Reading a Binder Against YbeY, One Replacement at a Time

The surface covered here is a mixed one: a strand edge with exposed aromatic and polar groups, a long proline-rich loop, scattered acidic side chains, and two helices that contribute arginine, tyrosine and histidine. It belongs to the endoribonuclease YbeY from an Armatimonadota bacterium; YbeY proteins are best known for their part in bacterial ribosomal RNA maturation. The binder is a 66-residue minibinder. Its structures and the effects of its mutations were all computed, not measured, and any of them could be wrong.

Target sequence: METEVLVRNSQPEKVDTDRLVTAVKTTLRFEGFNRPAEVSILLTDDYEIQNMNRRYRGIDKPTDVLSFPQLDASLATPPGCPVALGDVIISIPTAHRQADARGQALPDEIDLLVVHGVLHLLGYDDVTDEGAEEMNRRQEEILRQLSNEREL

Starting binder sequence: RRGRSDREAEAKKIIEKLIEILEDLQKRIVDDDDDDDGDDDIRAYRIARRLLHQLRKEGRVVYIIR

A model of the two together, with the target as the first chain:
Amino acid sequence: METEVLVRNSQPEKVDTDRLVTAVKTTLRFEGFNRPAEVSILLTDDYEIQNMNRRYRGIDKPTDVLSFPQLDASLATPPGCPVALGDVIISIPTAHRQADARGQALPDEIDLLVVHGVLHLLGYDDVTDEGAEEMNRRQEEILRQLSNEREL
Amino acid sequence: RRGRSDREAEAKKIIEKLIEILEDLQKRIVDDDDDDDGDDDIRAYRIARRLLHQLRKEGRVVYIIR
Repeated sequence: METEVLVRNSQPEKVDTDRLVTAVKTTLRFEGFNRPAEVSILLTDDYEIQNMNRRYRGIDKPTDVLSFPQLDASLATPPGCPVALGDVIISIPTAHRQADARGQALPDEIDLLVVHGVLHLLGYDDVTDEGAEEMNRRQEEILRQLSNEREL
Repeated sequence: RRGRSDREAEAKKIIEKLIEILEDLQKRIVDDDDDDDGDDDIRAYRIARRLLHQLRKEGRVVYIIR
């Protein structure tokens, strides 16, 4: 049983699916998540993510990423089933704008958003300053690992 | 009048029943692990887990983004 990354693309720009899968698996490995998991990624546009942001967060603006955690410690996952972690939703147009503003290539910005979203699915929280600092530290370490592996 | 509140009460009942089904399936999978029919229980568990997730999303569990 292997980790399953379910990718849907509901916007017109083609995105490297294998790179998304690698970012998810590297995050899980780095965080010591050794059991097979199930993660859903939706690549979308500003309009769809804005509708989600309004519905679920009450904010009527596009955003770069939303995460919907599914992990529930009160509900045991049996052997032979992957652990259902949840969904990561990314707006590609917003990722473009953020990549441009930072002087980064779009694939590098998407890696960041995937790592960030998966850390949320694992229970990281950036509401407090301490939580944000810890989460940022983990993100940077994982992104360095991804960059190193890609050079091979 | 009725509508939203009644639908929320019905959704909670459905969620409670799904959790019971998941607990029963988990026990069956753990207790009977050498049977080819175990793949059907695993598929049923995964389907029920996905349904529960969708119903909880309708309950507006939202995580913070950057």

In the starting model, binder helix 2 did most of the work. Tyr45 lay against target Pro78 and Cys81, Arg46 and Arg50 paired with target Glu38, Arg49 hydrogen-bonded to Gln70, and His53 and Lys57 both reached Phe68 and Asp87. Helix 1 added Gln26 and Ile29 near Pro78, and the C-terminal tail ran toward target His116. This was the first working design.

1. The first mutant carried Ile42→Arg + Ile65→Arg. Ile42, on helix 2, touched target Gly80 and Cys81; Ile65, in the tail, made only slight contact with the target around Val65 and His120. Per the model, the pair probably left recognition of the target about intact, so the working design stayed as it was. Arg42 kept its neighbors and gained a hydrogen bond to the backbone of Pro79. Arg65 paired with Asp64 and Glu109 but sat near the like-charged Arg102, and two tail hydrogen bonds disappeared. Gains and losses may simply have offset each other.

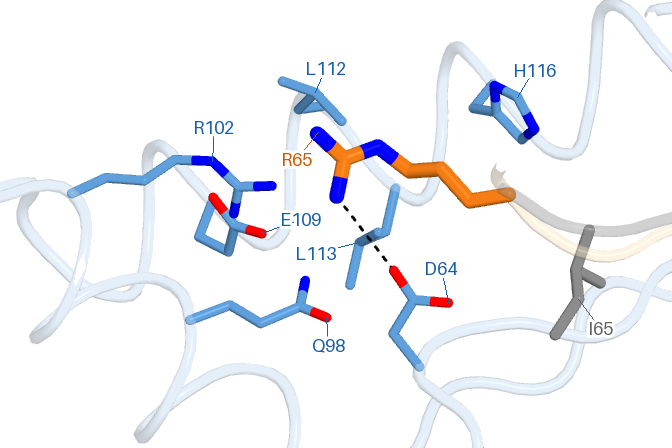
Ile65→Arg near target Asp64, Arg102, Glu109 and His116, with the old side chain in gray, the new one in orange and the target's residues in blue. The close-ups each come from a single predicted structure, whose polar contacts are dashed; the text counts only contacts that most of the models share.

2. Next came Gln26→Tyr + Arg49→Glu + His53→Phe. Gln26 touched target Ala76 and Pro78, Arg49 hydrogen-bonded with Gln70, and His53 met Phe68 and Gln70 while hydrogen-bonding to Asp87. With these replacements in place, the binder was predicted to underperform the working design by a wide margin, and it was dropped. The model settled on no dependable placement, so there are no new contacts to read. The loss of polar partners at positions 49 and 53 may have contributed.

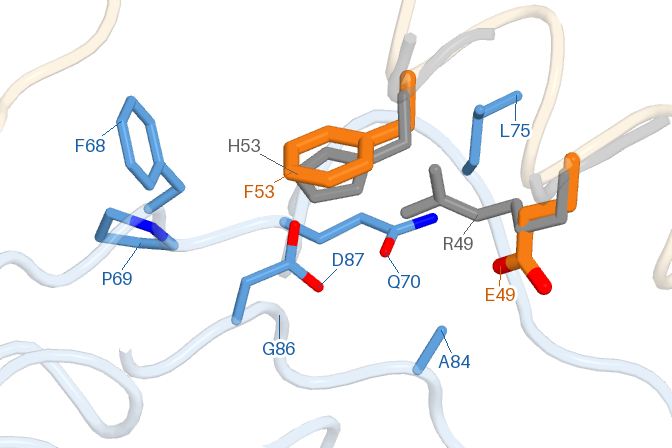
His53→Phe and Arg49→Glu near target Phe68, Gln70 and Asp87.

3. Two helix 2 residues changed in Tyr45→His + Arg50→Glu. Tyr45 touched target Pro78 and Cys81 and hydrogen-bonded to the backbone of Ala76; Arg50 formed a salt bridge with Glu38. The binder's predicted grip on the target was greatly loosened, and the working design was kept. No trustworthy pose emerged. A likely factor is charge: Glu50 would replace an attraction to Glu38 with a repulsion.

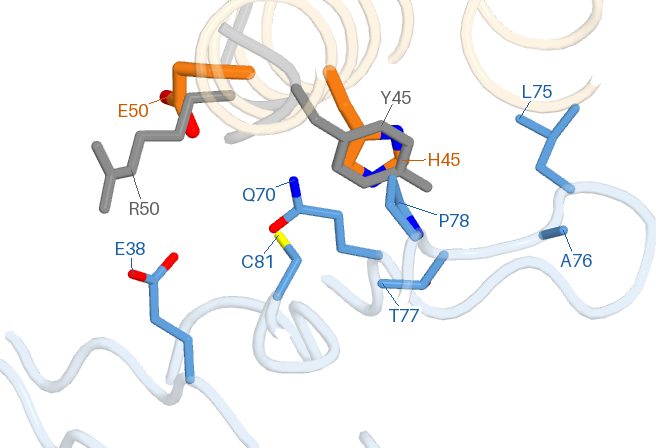
Tyr45→His and Arg50→Glu near target Glu38, Ala76, Pro78 and Cys81.

4. The tail was rewritten with Ile64→Pro + Ile65→Arg + Arg66→Val. Ile64 had no steady contact, Ile65 only slight ones, and Arg66 paired with target Asp64 and hydrogen-bonded through its backbone to His116. Following these replacements, the complex was predicted to be more stable, and the mutant became the working design. Pro64 now touched Tyr56, Arg57 and Phe68; Arg65 paired with Asp125, met His120 and shared a backbone hydrogen bond with Ser67; Val66 touched Arg57 and kept its backbone bonding to the histidines. The tail as a whole probably fit better, though the three effects cannot be separated.

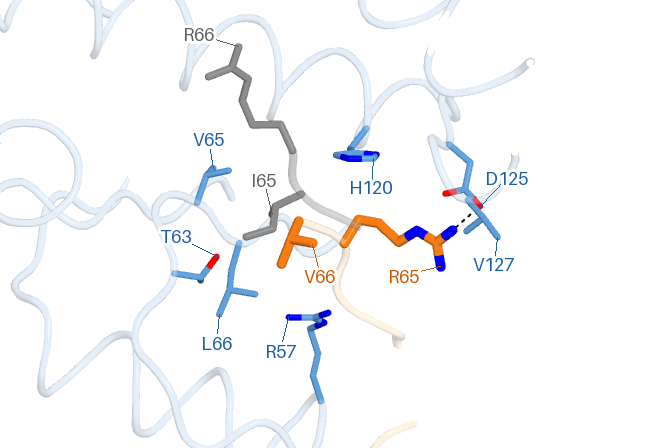
Arg66→Val and Ile65→Arg near target Arg57, Ser67's neighbor Leu66, His120 and Asp125, with the old binder laid onto the new pose.

5. On that new base came Val30→Asn + Arg65→Glu. Val30, on helix 1, only brushed target Pro79, while Arg65 held the contacts just described. Per the model, the pair probably impaired recognition of the target severely, and it was not carried forward. Asn30 still did little, but Glu65 ended up near the like-charged Asp64, the pose shifted, and Pro64 lost Tyr56 and Phe68. Reversing the charge in an acidic neighborhood is the likeliest problem.

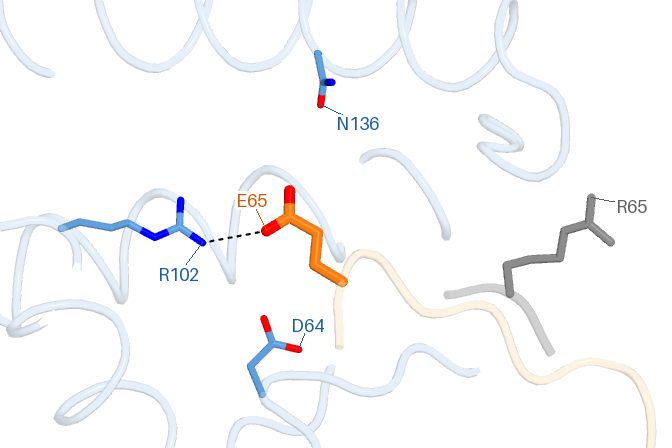
Arg65→Glu near target Asp64 and Arg102, with the old binder laid onto the new pose.

6. His53→Val + Arg65→Glu paired the same tail change with a helix 2 change. His53 touched target Phe68 and Gln70 and hydrogen-bonded to Asp87. With both in place, the binder was predicted to fall far short of the working design, which remained. Val53 kept Gln70 but lost Phe68 and Asp87; Glu65 lost its links to Ser67, His120 and Asp125, and the pose moved. Valine cannot hydrogen-bond through its side chain, which may explain part of the loss.

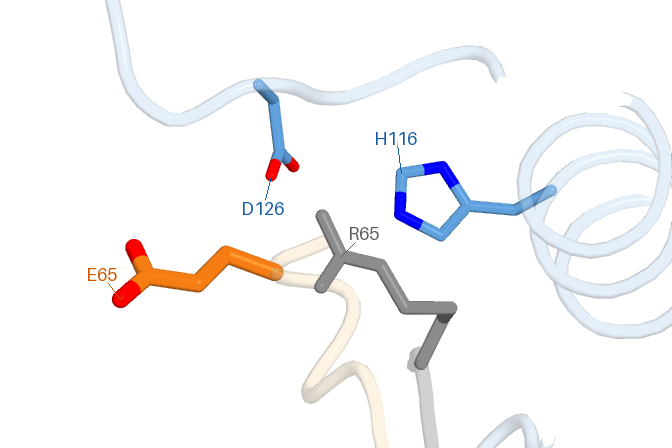
Arg65→Glu near target His116 and Asp126, with the old binder laid onto the new pose.

7. Arg49→Glu + His53→Phe returned without a change at position 26. Arg49 had bonded to target Gln70 through both backbone and side chain, and His53 had its Asp87 hydrogen bond. The binder's predicted grip was loosened, and the working design stood. Phe53 did touch Phe68, Pro69, Gln70, Gly86 and Asp87, yet Glu49 only grazed Gln70 and Ala84, and Tyr45 lost its hydrogen bond to Ala76. The extra aromatic contact apparently did not repay the lost polar ones.

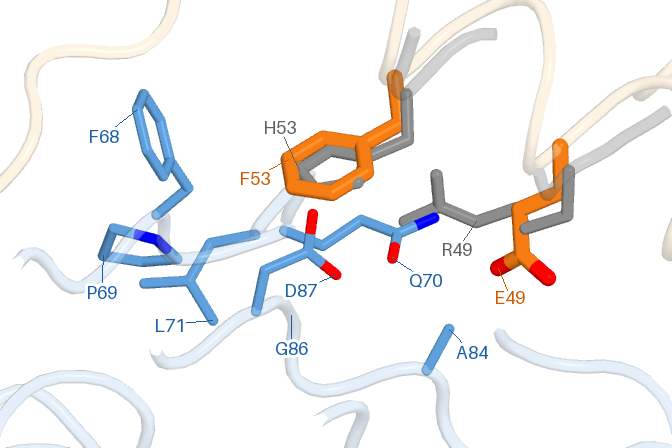
His53→Phe and Arg49→Glu near target Phe68, Gln70, Ala84 and Asp87.

8. In Arg60→Lys + Pro64→Val, Arg60 sat near the like-charged target Arg55, and Pro64 touched Tyr56, Arg57 and Phe68. Following these replacements, the complex was predicted to be less stable, and they were discarded. Lys60 only skimmed Pro69, Val64 made slight contacts elsewhere, and in a shifted pose Arg65 lost its partners. The tail probably needs its local arrangement intact, but the pair does not show which change disturbed it.

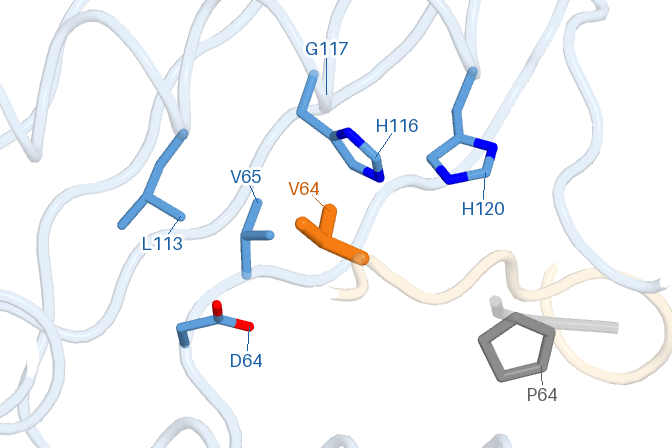
Pro64→Val near target Val65, His116 and His120, with the old binder laid onto the new pose.

9. Gln26→Arg + Arg49→Gln + Pro64→Ile touched both helices and the tail. Gln26 met target Ala76 and Pro78, Arg49 bonded to Gln70, and Pro64 touched Tyr56, Arg57 and Phe68. Per the model, the trio probably impaired recognition of the target, so the working design was unchanged. Arg26 kept its neighbors and Gln49 kept a backbone hydrogen bond to Gln70, but Ile64 found no steady partner and Arg65 lost all of its own. The damage seems to center on the tail.

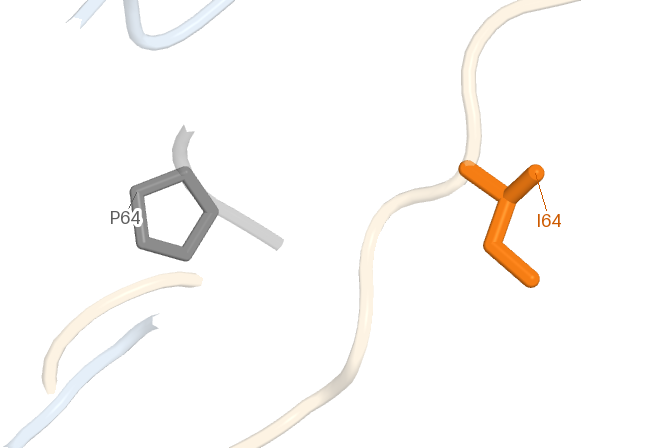
Pro64→Ile, with the old binder laid onto the new pose and no target residue close enough to be drawn.

10. Ile42→Val + Glu58→Met + Pro64→Ile came next. Ile42 touched target Gly80 and Cys81, Glu58 formed a salt bridge with Arg55 and a hydrogen bond to Tyr56, and Pro64 held its tail contacts. With the trio in place, the binder was predicted to underperform the working design badly, and it was rejected. Val42 kept its contacts, Met58 barely met Tyr56, and Ile64 reached Arg57 and Leu66, while Arg65 again lost its partners. Uncharged methionine cannot pair with Arg55, a plausible part of the cost.

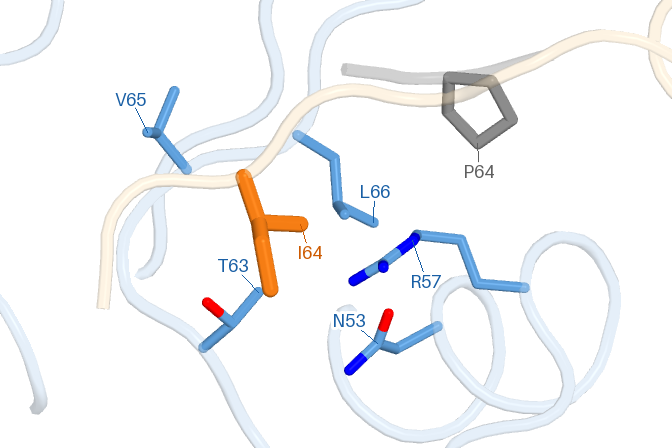
Pro64→Ile near target Arg57, Val65 and Leu66, with the old binder laid onto the new pose.

11. Ile19→Leu + Leu22→Val + Arg65→Lys were conservative by comparison. Ile19 and Leu22, on helix 1, only grazed target Leu75; Arg65 met Ser67, His120 and Asp125. The binder's predicted grip was kept about as it was, and the working design was retained. Leu19 and Val22 now rested on Leu75, and Lys65 reproduced every contact of Arg65, while Gln26 and Tyr45 each lost a contact with Ala76. Keeping the positive charge at position 65 probably helped preserve the tail.

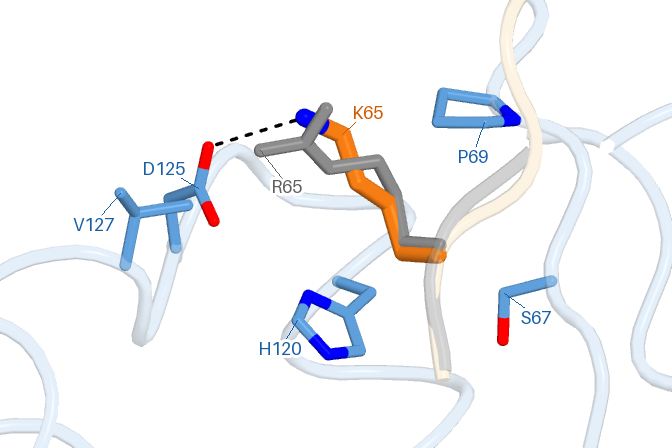
Arg65→Lys near target Ser67, His120 and Asp125.

12. Arg56→Tyr + Arg65→His followed. Arg56, on helix 2, formed a salt bridge with target Asp72, and Arg65 one with Asp125. Following these replacements, the complex was predicted to be less stable, and the mutant was set aside. Tyr56 of the binder touched Leu71 and hydrogen-bonded to Asp72; His65 kept Ser67 and His120 but not Asp125. Two salt bridges to acidic residues were gone, which may outweigh the new contacts.

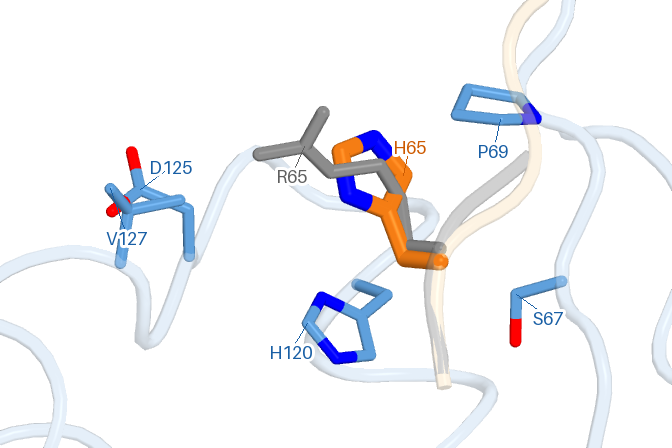
Arg65→His near target Ser67, Pro69, His120 and Asp125.

13. Tyr45→Arg + Arg49→Glu changed two neighbors on helix 2. Tyr45 touched target Pro78 and Cys81 and bonded to the backbone of Ala76; Arg49 bonded to Gln70. Per the model, the pair probably impaired recognition of the target severely, and the working design persisted. No reliable placement was found. Losing the aromatic ring beside Pro78 is one plausible contributor.

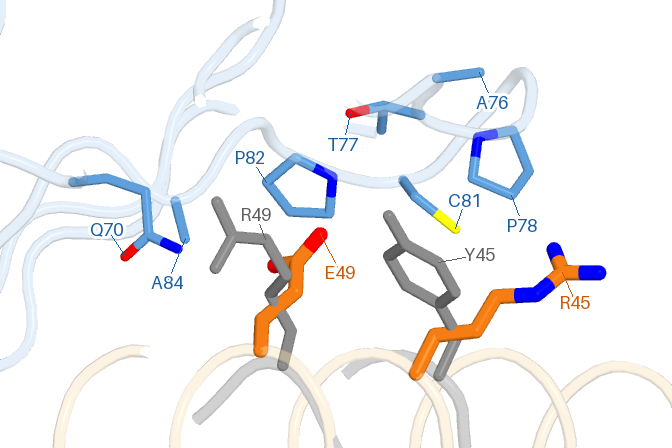
Arg49→Glu and Tyr45→Arg near target Gln70, Ala76, Pro78 and Cys81.

14. Leu22→Ser + Gln26→Gly + Arg65→Met came next. Leu22 grazed target Leu75, Gln26 touched Ala76 and Pro78, and Arg65 had its salt bridge with Asp125. With them in place, the binder was predicted to underperform the working design, which was kept. Ser22 touched Leu75, Gly26 only skimmed Pro78, and Met65 held Ser67 and His120 without the Asp125 pairing. Glycine has no side chain to cover the loop, and methionine has no charge; either could matter.

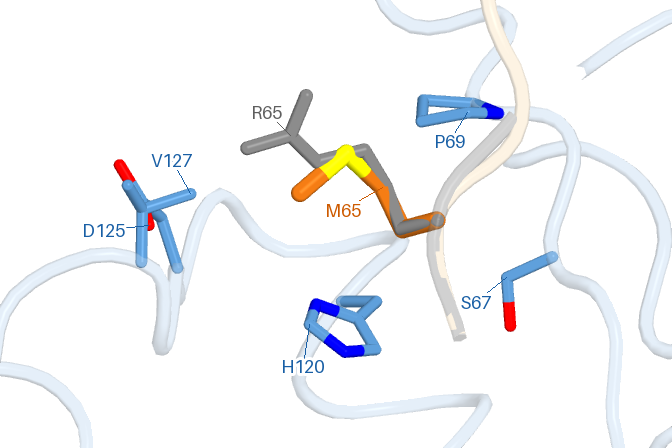
Arg65→Met near target Ser67, His120 and Asp125.

15. Arg46→Tyr + Glu58→Asp + Val66→Ala spanned helix 2 and the tail. Arg46 paired with target Glu4 and Glu38 and touched Pro82; Glu58 paired with Arg55; Val66 touched Arg57 and hydrogen-bonded through its backbone to His116 and His120. The binder's predicted grip was greatly loosened, and nothing was carried forward. The model gave no dependable pose. Tyrosine lacks the positive charge that Arg46 offered two glutamates, a likely contributor.

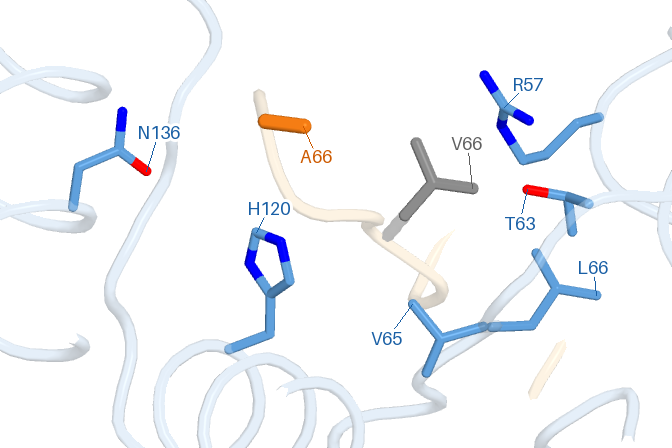
Val66→Ala near target Arg57, Leu66 and His120, with the variant laid onto the earlier design's pose.

16. Lys57→His + Glu58→Gln altered adjacent positions at the end of helix 2. Lys57 touched target Phe68 and paired with Asp87; Glu58 paired with Arg55 and hydrogen-bonded to Tyr56. Following these replacements, the complex was predicted to be far less stable, and the working design stayed. Again no pose could be trusted. Glutamine is nearly the size of glutamate but uncharged, so the lost attraction to Arg55 may have counted.

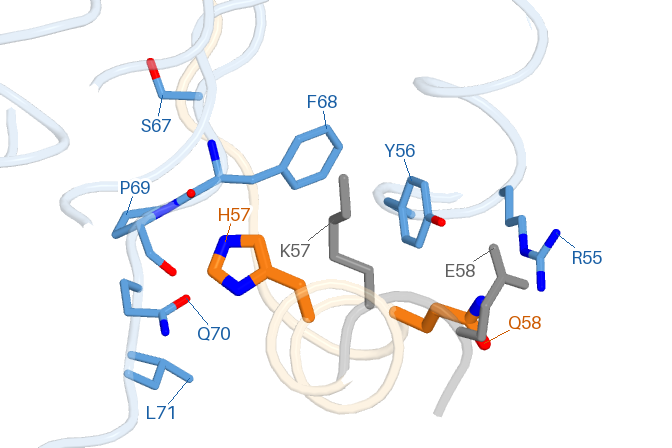
Lys57→His and Glu58→Gln near target Arg55, Tyr56 and Phe68.

17. Arg46→Ser + Arg49→Glu + Leu52→Ile all fell on helix 2. Arg46 paired with target Glu4 and Glu38, Arg49 bonded to Gln70, and Leu52 only grazed Leu75. Per the model, the trio probably impaired recognition of the target severely, and it was abandoned. No confident placement resulted. Small, neutral serine cannot replace the salt bridges of Arg46, a probable part of the loss.

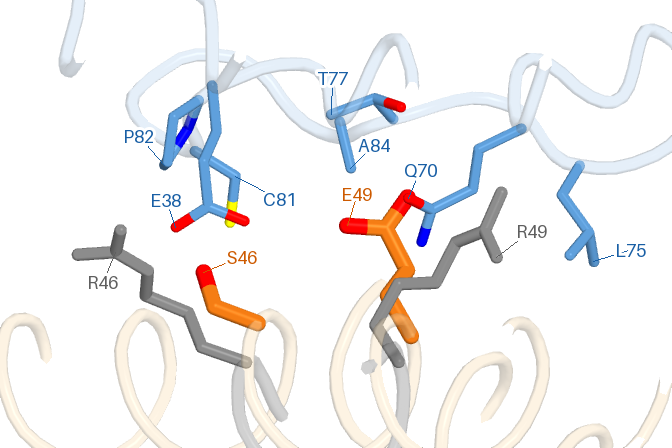
Arg49→Glu and Arg46→Ser near target Glu38, Gln70, Pro82 and Ala84.

18. The last mutant was Gln26→Tyr + Lys57→Ile. Gln26 touched target Ala76 and Pro78; Lys57 touched Phe68 and paired with Asp87. With both in place, the binder was predicted to outperform the working design, and it took over that role. Tyr26 touched Ala76, Thr77 and Pro78. Ile57 gave up Asp87 but met both Tyr56 and Phe68, and Arg60 and Pro64 gained contacts nearby. Nonpolar isoleucine probably suits those two aromatic rings, though the pair does not apportion the gain.

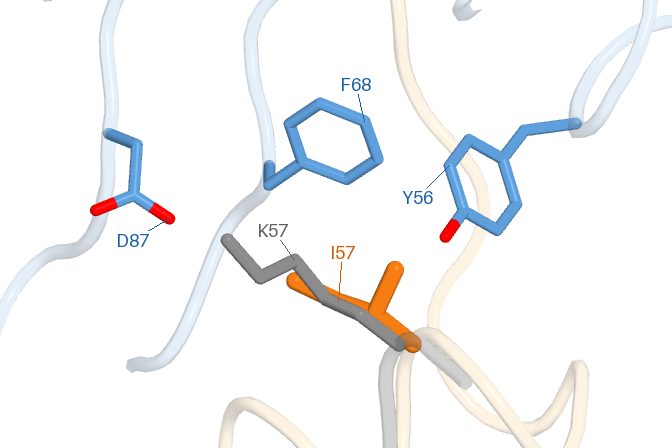
Lys57→Ile near target Tyr56, Phe68 and Asp87.

That mutant was the best design overall, predicted to be far better than the start. It differs at five positions: Tyr26, Ile57, Pro64, Arg65 and Val66.

Final binder sequence: RRGRSDREAEAKKIIEKLIEILEDLYKRIVDDDDDDDGDDDIRAYRIARRLLHQLRIEGRVVYPRV

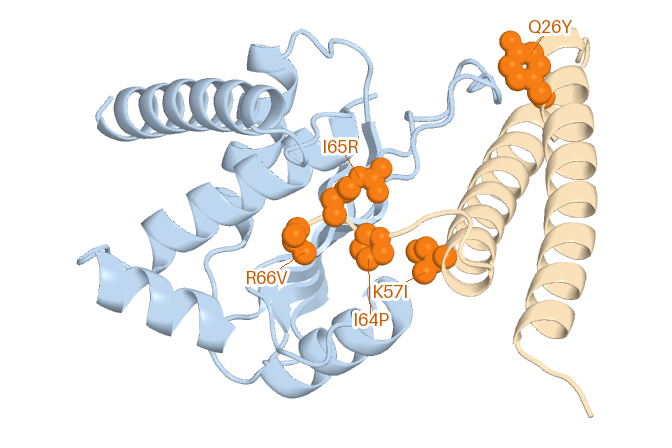
The whole final complex, with the target in pale blue, the binder in pale orange and the side chains that differ from the start as orange spheres.

What this target wants, as far as the predictions go, is a helix 2 rich in well-placed polar contacts, with a compact tail beside it. They favor arginine at positions 46 and 50, facing Glu38, and at 56, facing Asp72. They favor tyrosine at 45 against the proline-rich loop, arginine at 49 beside Gln70, histidine at 53 between Phe68 and Asp87, and glutamate at 58 opposite Arg55. Every mutant that changed one of these seven positions fared worse, but always with other replacements alongside, so no single residue's share is known.

Around Tyr56 and Phe68, the predictions favor nonpolar side chains: isoleucine at 57 and proline at 64. Valine or isoleucine at 64 appeared only in weaker mutants. At 65 a positive charge looks best, since lysine kept arginine's contacts in a mutant that held level, while both mutants with glutamate there did far worse. Valine at 66 belongs to the improved tail, though its own contribution is unproven.

Helix 1 seems more forgiving. Small nonpolar changes at 19 and 22 were tolerated, and tyrosine at 26 appeared in the best design but also in a failed trio, so its value may depend on its company. The main things to avoid are acidic side chains facing the target's acidic residues and, on helix 2, trading a charged or hydrogen-bonding partner for mere bulk. Lys57→Ile is the reminder that a salt bridge can be worth giving up where aromatic surface lies close by.